# Mutating an antibody Fv against a DUF1798 protein

The antibody Fv covered a mostly helical surface on its target, a DUF1798 domain-containing protein from Bacillaceae. A helix presented a histidine, a tyrosine and several acidic side chains, and a neighbouring loop added a lysine, a second tyrosine and another histidine.

Target sequence: MELITSSKELLTLLEECMERFNKHEVKPEKTEEYFFNQVKPSFERATTSIQIWKPLANDWIIKNKPKYIHVTQLDSTIEHIEQVVLQSFYRDINRQRFYNLHHSVEYVVESILDEMESED

Starting Fv: VH: EVQLVESGGGLVQPGGSLRLSCAASGFTSRPPELNWVRQAPGKGLEWVSWIGPFGDITYYADSVKGRFTISRDNAKNSLSLQMNSLRDEDTAVYYCARMWKEKRRGGMDVWGQGTTVTVSS VL: DIQMTQSPSSVSASVGDRVTITCRASQGISKYLAWYQQKPGKAPKFLIYAASKLYSGVPSRFSGSGSGTDFTLTISSLQPEDFATYYCLQLYSTSDTFGGGTKVEIK

Predicted starting complex, target first:
Amino acid sequence: MELITSSKELLTLLEECMERFNKHEVKPEKTEEYFFNQVKPSFERATTSIQIWKPLANDWIIKNKPKYIHVTQLDSTIEHIEQVVLQSFYRDINRQRFYNLHHSVEYVVESILDEMESED
Amino acid sequence: EVQLVESGGGLVQPGGSLRLSCAASGFTSRPPELNWVRQAPGKGLEWVSWIGPFGDITYYADSVKGRFTISRDNAKNSLSLQMNSLRDEDTAVYYCARMWKEKRRGGMDVWGQGTTVTVSS
Amino acid sequence: DIQMTQSPSSVSASVGDRVTITCRASQGISKYLAWYQQKPGKAPKFLIYAASKLYSGVPSRFSGSGSGTDFTLTISSLQPEDFATYYCLQLYSTSDTFGGGTKVEIK
């Protein structure tokens, strides 16, 4: 239950980041106001979600040994979540690299949900 | 239109090596899971190997484990199969195929035309 | 590895016939089964995914059913272009496994 809920929260975060990235045609100004009012709250939400999700995902992957993901991917997945959040605001990377980071996280998180829901 | 084209097949002696390549065109920005599948003359389809969209997770059929290595270069939209210690039973047409829908949700929808590997003295 | 036993190995049929092909898995694979059609000298063509769902562009005379270990591909009214070999594929385990194939021949 808690792993399912935290995984769905991460997917929701990712979709918000994708929408934000796609809205910006030019890089926004990197002001203190932008950071403190918009970037920081989203990053803290992501960090909180990761703190809940990571140990649950780790334990589940080790126990269930799912087909499409391996426990060694978790550290890079977390780094990619953080980059997706930051780059959705700052756009210091090109679209293809942003999509690759977003895809890499989505693939891992969806694999967990797919395995837990595969009996339906 | 998505297209896959295999190359690198040929005639090789037992114990030899070949490297197969698969060039992809028409892909979107989302790299797919990719497969190698082979078919010996007059025989059925045999799955050979699978590689995830990022190249870090791979699986192999038991018959080729330790001898074949699958790899990909997403910047070039290319897939490779390094085949070492070839045996007569590796003689086949080799197909690359992309996975439509990720994981178990779909299947291999786009296939190349195949490249022929003949292992013979 | 999961063994996929496909039957019959061949069937002779006439245009308009109903053709049924079965595939049995050596253990439960849920609905993670695909069906493929292959004509001589050609790459396989994707027909069915998730045991029962038609891939885009596949004629509605093709249908799939089953879950667990027993799966069926049905061609409701065989057409001239349907003479081919049909394969099932399980996607459940880390080693995907094709069935042995069923050749549908003209009577």

All structures and binding effects described here were predicted by computation, not measured. Binder residues carry H: for the heavy chain or L: for the light, target residues have no prefix, and numbering is sequential along each chain. Each variant was built from and compared with the template, the best design up to that point.

1. The first mutation was L:leucine 91 to threonine, in CDR-L3, where the backbone hydrogen-bonded to Lys67. Predicted binding was far weaker. The complex could not be modelled reliably, so no contacts explained the loss, though a β-branched side chain may have distorted the loop.

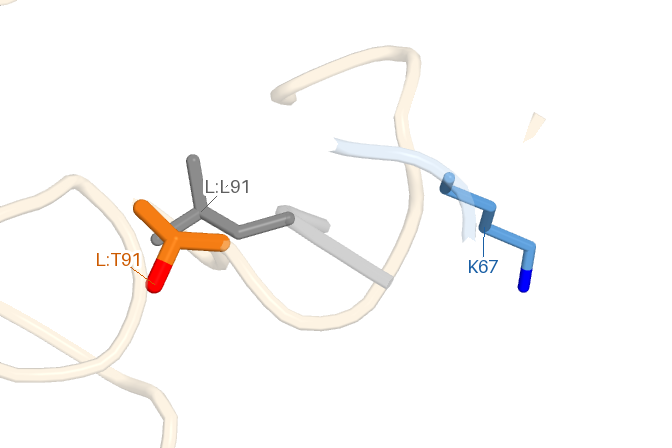
L:leucine 91 to threonine beside Lys67, with the old side chain gray, the new one orange and target residues blue. Here and below, any dashes link polar atoms that lie close in one sampled model; only those that persist from model to model count as bonds in the text.

2. In CDR-H1, H:arginine 30 to asparagine replaced a residue that lay against His103, hydrogen-bonded to it and formed a salt bridge with Glu106. The variant scored below the template. Asparagine still touched His103 but made neither polar interaction, which probably accounted for the drop; L:Tyr32 also lost contact with Ser118.

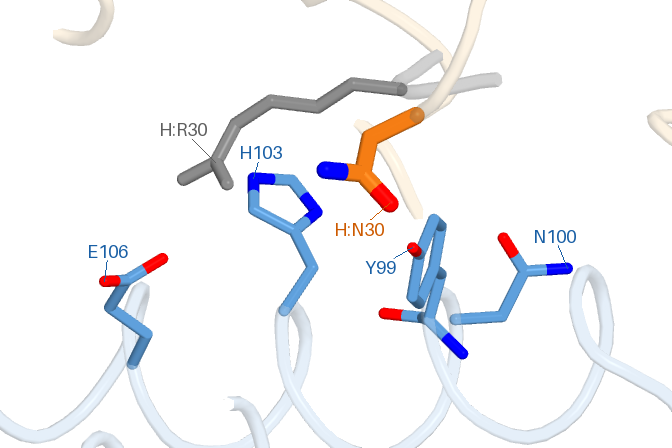
H:arginine 30 to asparagine, with Tyr99, Asn100, His103 and Glu106.

3. H:lysine 101 to arginine changed a CDR-H3 residue that had no consistent contact with the target. The mutation was predicted to stabilize the complex, and this variant became the template. Arginine settled against Tyr68, plausibly because its flat guanidinium group suits an aromatic ring. Nearby, H:Lys103 gained contact with Asp114 and a salt bridge to Glu117, although hydrogen bonds to Gln96 and His103 were lost elsewhere.

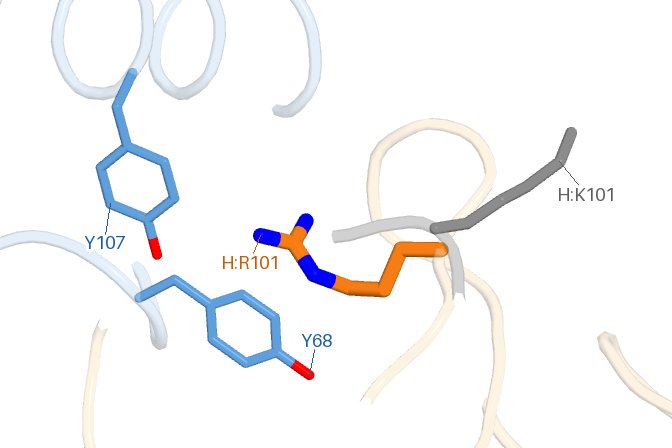
H:lysine 101 to arginine near Tyr68 and Tyr107, with the old binder superposed on the new pose.

4. H:serine 29 to tyrosine came with L:serine 95 to valine. The first serine grazed Gln96 and Asn100, and the second had no regular partner. Predicted binding was essentially unchanged, so the template stayed. Tyrosine reached Tyr99, valine found no partner, and H:Arg104 lay less closely against Glu115, so gains and losses may have cancelled.

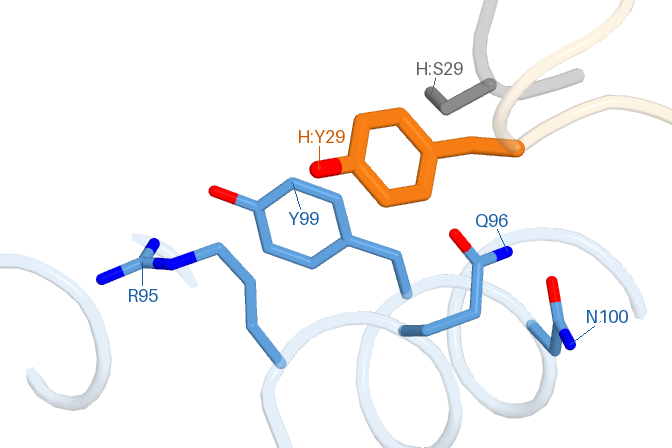
H:serine 29 to tyrosine, with Arg95, Gln96, Tyr99 and Asn100.

5. H:proline 31 to phenylalanine altered a CDR-H1 residue resting on His103. The change was computed to be favorable and was carried forward. Phenylalanine lay against Asn100 instead, where its larger ring probably covered more of the helix.

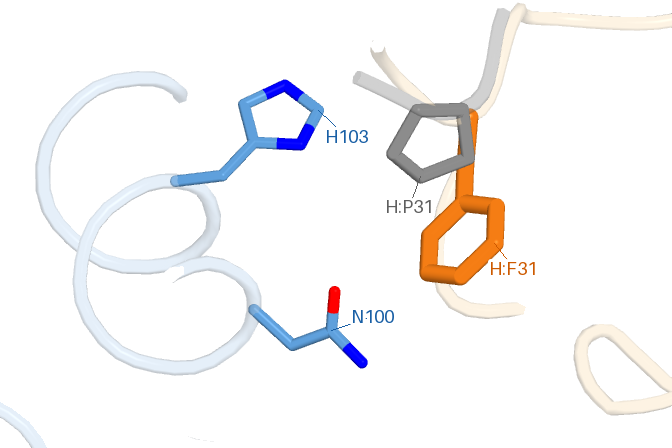
H:proline 31 to phenylalanine, with Asn100 and His103.

6. H:glutamate 33 to proline was paired with H:arginine 104 to glutamine. The glutamate touched and hydrogen-bonded to Tyr107; the arginine lay along Lys67 and Tyr68 and formed a salt bridge with Glu115. This variant was expected to be a weaker binder. Both new residues only skimmed the target, and H:Phe31 and H:Arg101 lost their contacts, although H:Arg105 took over the bridge to Glu115. Either mutation could have been responsible.

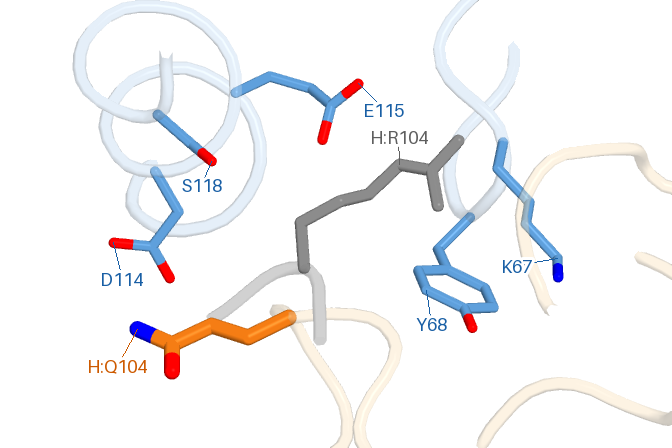
H:arginine 104 to glutamine, with Lys67, Tyr68, Asp114 and Glu115.

7. L:leucine 91 to asparagine returned to the position whose backbone bonded to Lys67. It scored level with the template and was not kept. The hydrogen bond survived, though L:Thr94 slipped off Lys67. Like leucine and unlike threonine, asparagine is unbranched at the β-carbon, which may have preserved the loop's shape.

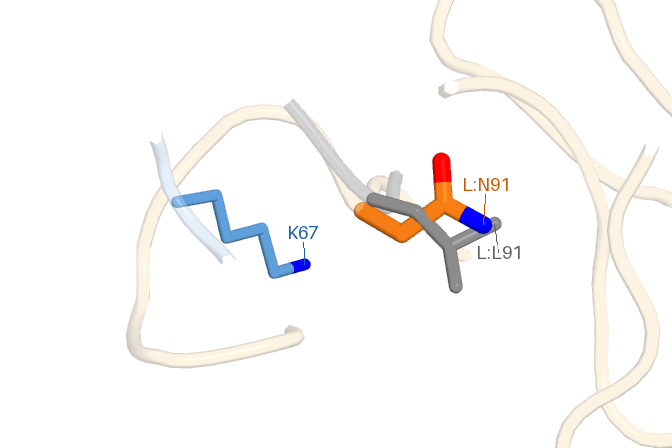
L:leucine 91 to asparagine, with Lys67.

8. In CDR-H2, H:aspartate 56 to proline replaced a residue that touched and hydrogen-bonded to Gln73. The mutation was predicted to destabilize the complex. Proline only brushed Gln73, and its lack of a polar side chain was the likely cost.

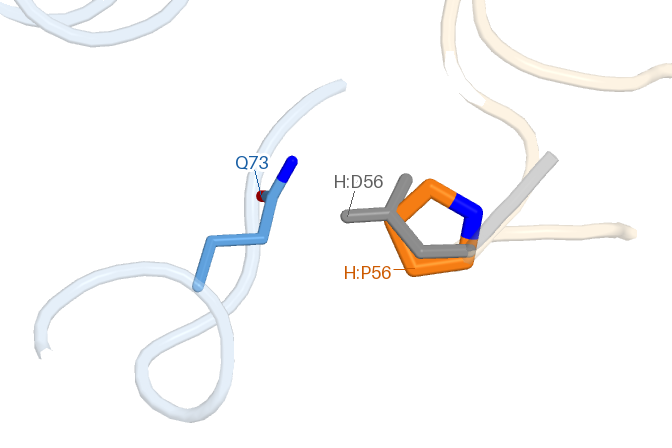
H:aspartate 56 to proline, with Gln73.

9. Next door, H:isoleucine 57 to aspartate changed a side chain nestled against His70 and Gln73. The variant scored far below the template. Both the aspartate and H:Tyr59 formed hydrogen bonds to His70, but position 57 left Gln73 and H:Glu33 lost its bond to Tyr107. The new bonds probably could not repay the cost of partly burying a charge.

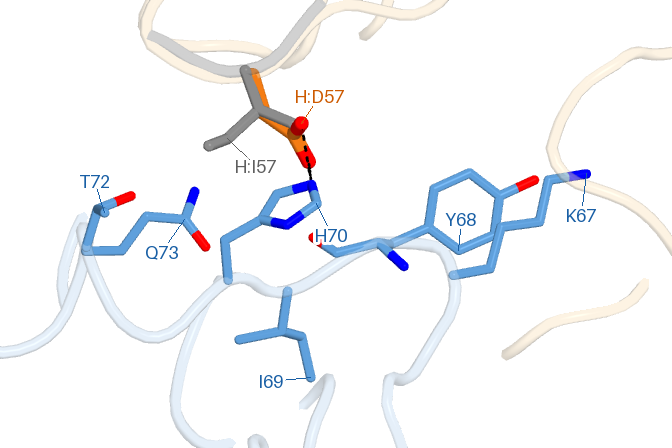
H:isoleucine 57 to aspartate, with Tyr68, Ile69, His70 and Gln73.

10. H:arginine 30 to isoleucine was combined with H:isoleucine 57 to methionine. The arginine met His103 and Glu106, while the original isoleucine met His70 and Gln73. Predicted binding was weaker. Methionine extended its contacts to Tyr68 and Ile69, and H:Ile30 kept His103 but could not bridge to Glu106. Losing that salt bridge fitted variant 2 as an explanation, though methionine's effect was not isolated.

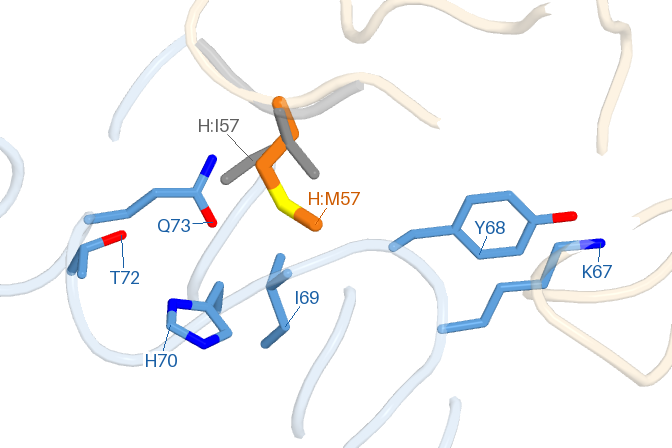
H:isoleucine 57 to methionine, with Tyr68, Ile69, His70 and Gln73.

11. H:tyrosine 59 to glutamine accompanied H:methionine 99 to leucine. The tyrosine leaned on Lys67 and hydrogen-bonded to its backbone, while the methionine hardly reached Tyr68. The pair scored above the template and replaced it. Glutamine kept the hydrogen bond and leucine fitted against Tyr68, while H:Phe54 lost contact with Tyr107. A snugger fit around Tyr68 was a plausible reason, but neither mutation was tested alone.

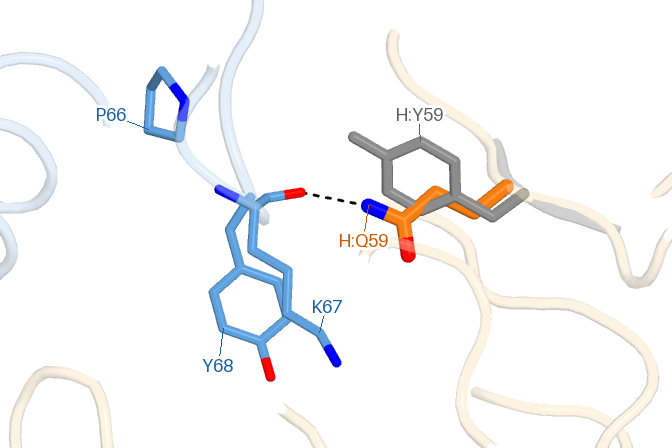
H:tyrosine 59 to glutamine, with Pro66, Lys67 and Tyr68.

12. H:arginine 104 to threonine replaced a side chain that touched Tyr68 and paired with Glu115, but also lay against the positively charged Lys67. The change was computed to be neutral and was not retained. Threonine contacted Asp114 and Glu115, and relief of charge repulsion may have offset the lost salt bridge.

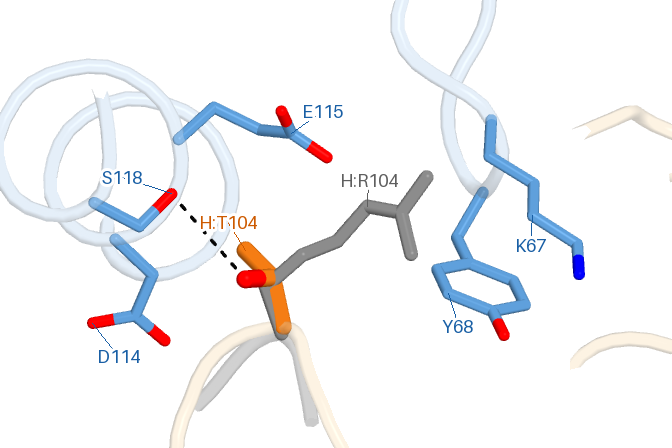
H:arginine 104 to threonine, with Lys67, Tyr68, Asp114 and Glu115.

13. L:tyrosine 92 to aspartate involved a CDR-L3 residue in only glancing contact with Lys67. Predicted binding hardly moved, and the template stood. Aspartate remained just as peripheral, apparently too poorly placed to form a salt bridge.

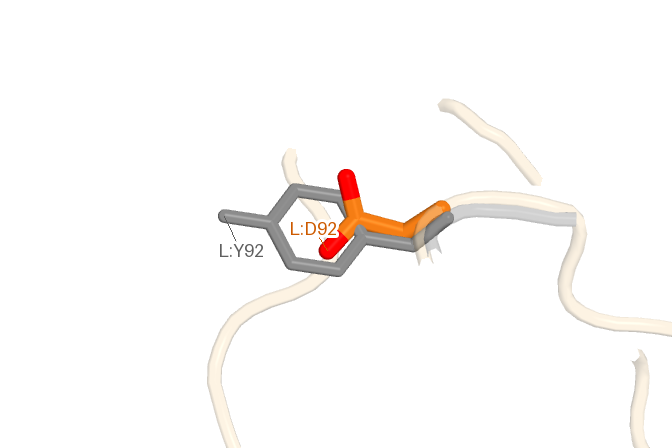
L:tyrosine 92 to aspartate, with no target residue near enough to be drawn.

14. H:tryptophan 50 to phenylalanine exchanged the CDR-H2 ring that abutted Tyr68. The variant scored about the same as the template, which was kept. Phenylalanine held the contact, and H:Arg101 gained a salt bridge to Asp114. A smaller aromatic ring seemed sufficient here.

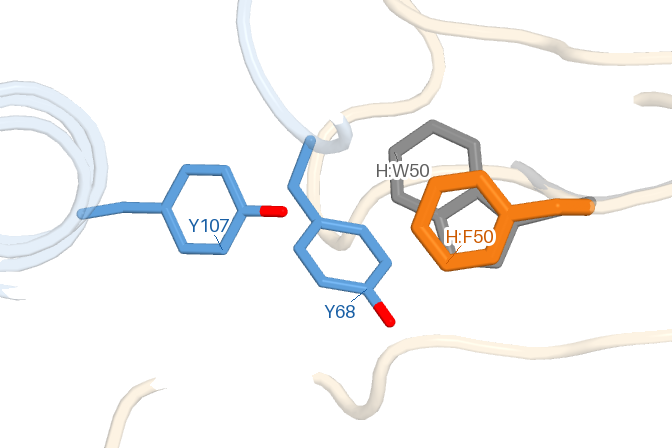
H:tryptophan 50 to phenylalanine, with Tyr68 and Tyr107.

15. H:proline 53 to histidine and H:leucine 99 to isoleucine changed residues resting on Tyr107 and Tyr68, respectively. Together they were computed to be strongly unfavorable. No dependable binding geometry emerged, so the cause stayed open; crowding by histidine and β-branching at position 99 were both possibilities.

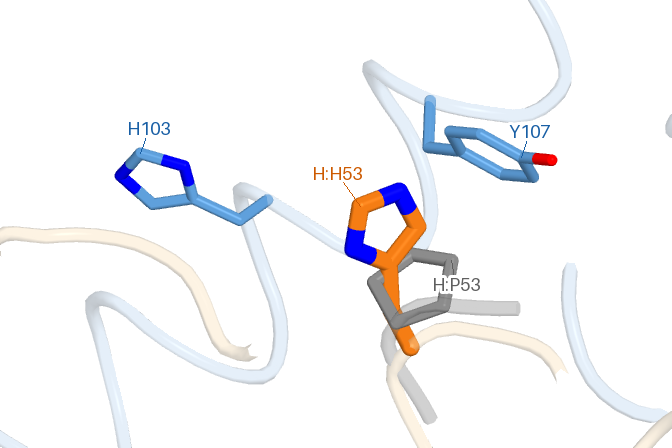
H:proline 53 to histidine, with His103 and Tyr107.

16. H:arginine 101 to asparagine replaced another side chain lying against Tyr68. The result was expected to be a weaker binder. Asparagine scarcely reached the ring, and H:Lys103 lost contact with Asp114. Since lysine had also scored below arginine, length combined with a flat end group probably mattered more than charge alone.

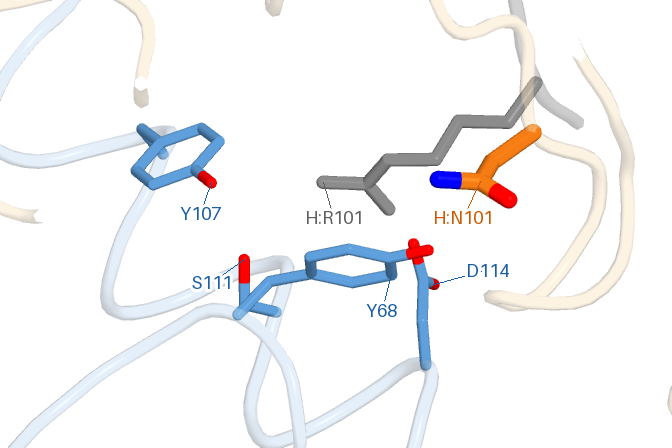
H:arginine 101 to asparagine, with Tyr68, Tyr107, Ser111 and Asp114.

17. H:glutamate 33 to valine came with H:phenylalanine 54 to leucine. The glutamate hydrogen-bonded to Tyr107, and the phenylalanine covered His103 and Ser104. The pair was predicted to destabilize the complex severely. Valine touched Tyr68 instead, leucine kept only Ser104, and H:Gln59, H:Arg101 and H:Lys103 lost their links to Lys67, Tyr68 and Glu117, respectively. A looser hold on the helix may have shifted the whole interface, though the mutations' effects could not be separated.

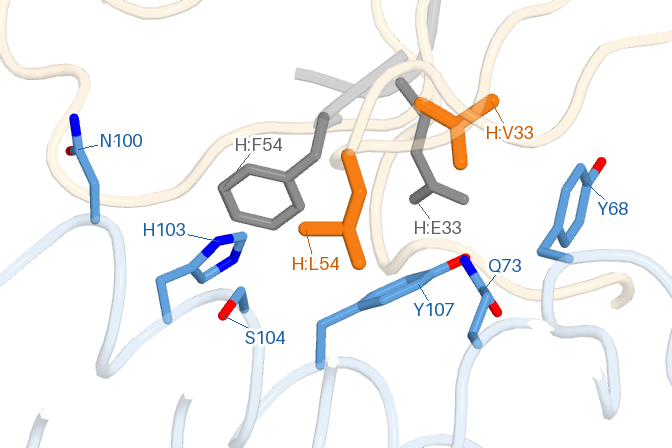
H:phenylalanine 54 to leucine and H:glutamate 33 to valine, with Tyr68, His103, Ser104 and Tyr107.

The best design was variant 11, which scored far above the starting Fv and had a confidently predicted interface. It carried H:proline 31 to phenylalanine, H:tyrosine 59 to glutamine, H:methionine 99 to leucine and H:lysine 101 to arginine.

Final Fv: VH: EVQLVESGGGLVQPGGSLRLSCAASGFTSRFPELNWVRQAPGKGLEWVSWIGPFGDITQYADSVKGRFTISRDNAKNSLSLQMNSLRDEDTAVYYCARLWREKRRGGMDVWGQGTTVTVSS VL: DIQMTQSPSSVSASVGDRVTITCRASQGISKYLAWYQQKPGKAPKFLIYAASKLYSGVPSRFSGSGSGTDFTLTISSLQPEDFATYYCLQLYSTSDTFGGGTKVEIK

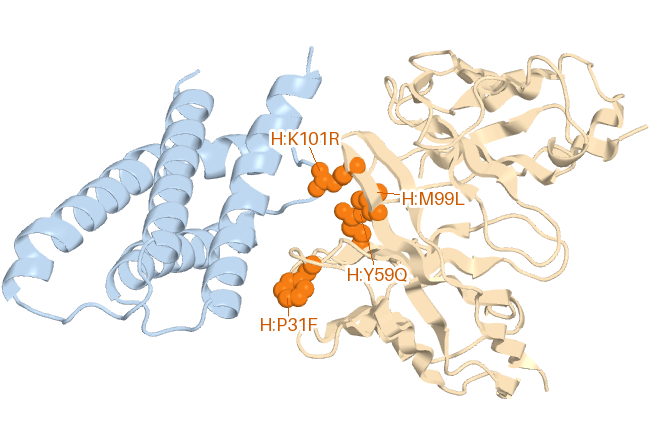
The final complex, with the target pale blue, the binder pale orange and side chains that differ from the start as orange spheres.

On the target's loop, the predictions favored surrounding Tyr68 with arginine at H:101, an aromatic ring at H:50 and leucine at H:99, the last introduced together with a glutamine at H:59 that bonded to the Lys67 backbone. Lys67 was also held by L:Asp96 and the backbones of L:91 and L:93. Beside His70 and Gln73, the preference was for a nonpolar residue at H:57 and a hydrogen-bonding one at H:56.

Along the helix, the predictions favored arginine at H:30 for Glu106 and phenylalanine at H:31 for Asn100, while H:Lys103, never mutated, bridged to Glu117. They also supported keeping H:Glu33 and H:Pro53 against Tyr107 and H:Phe54 over His103, though only through paired mutations. They disfavored aspartate at H:57, threonine at L:91, proline at H:56 and asparagine in place of arginine at H:30 or H:101. Added contacts did not by themselves ensure stronger predicted binding.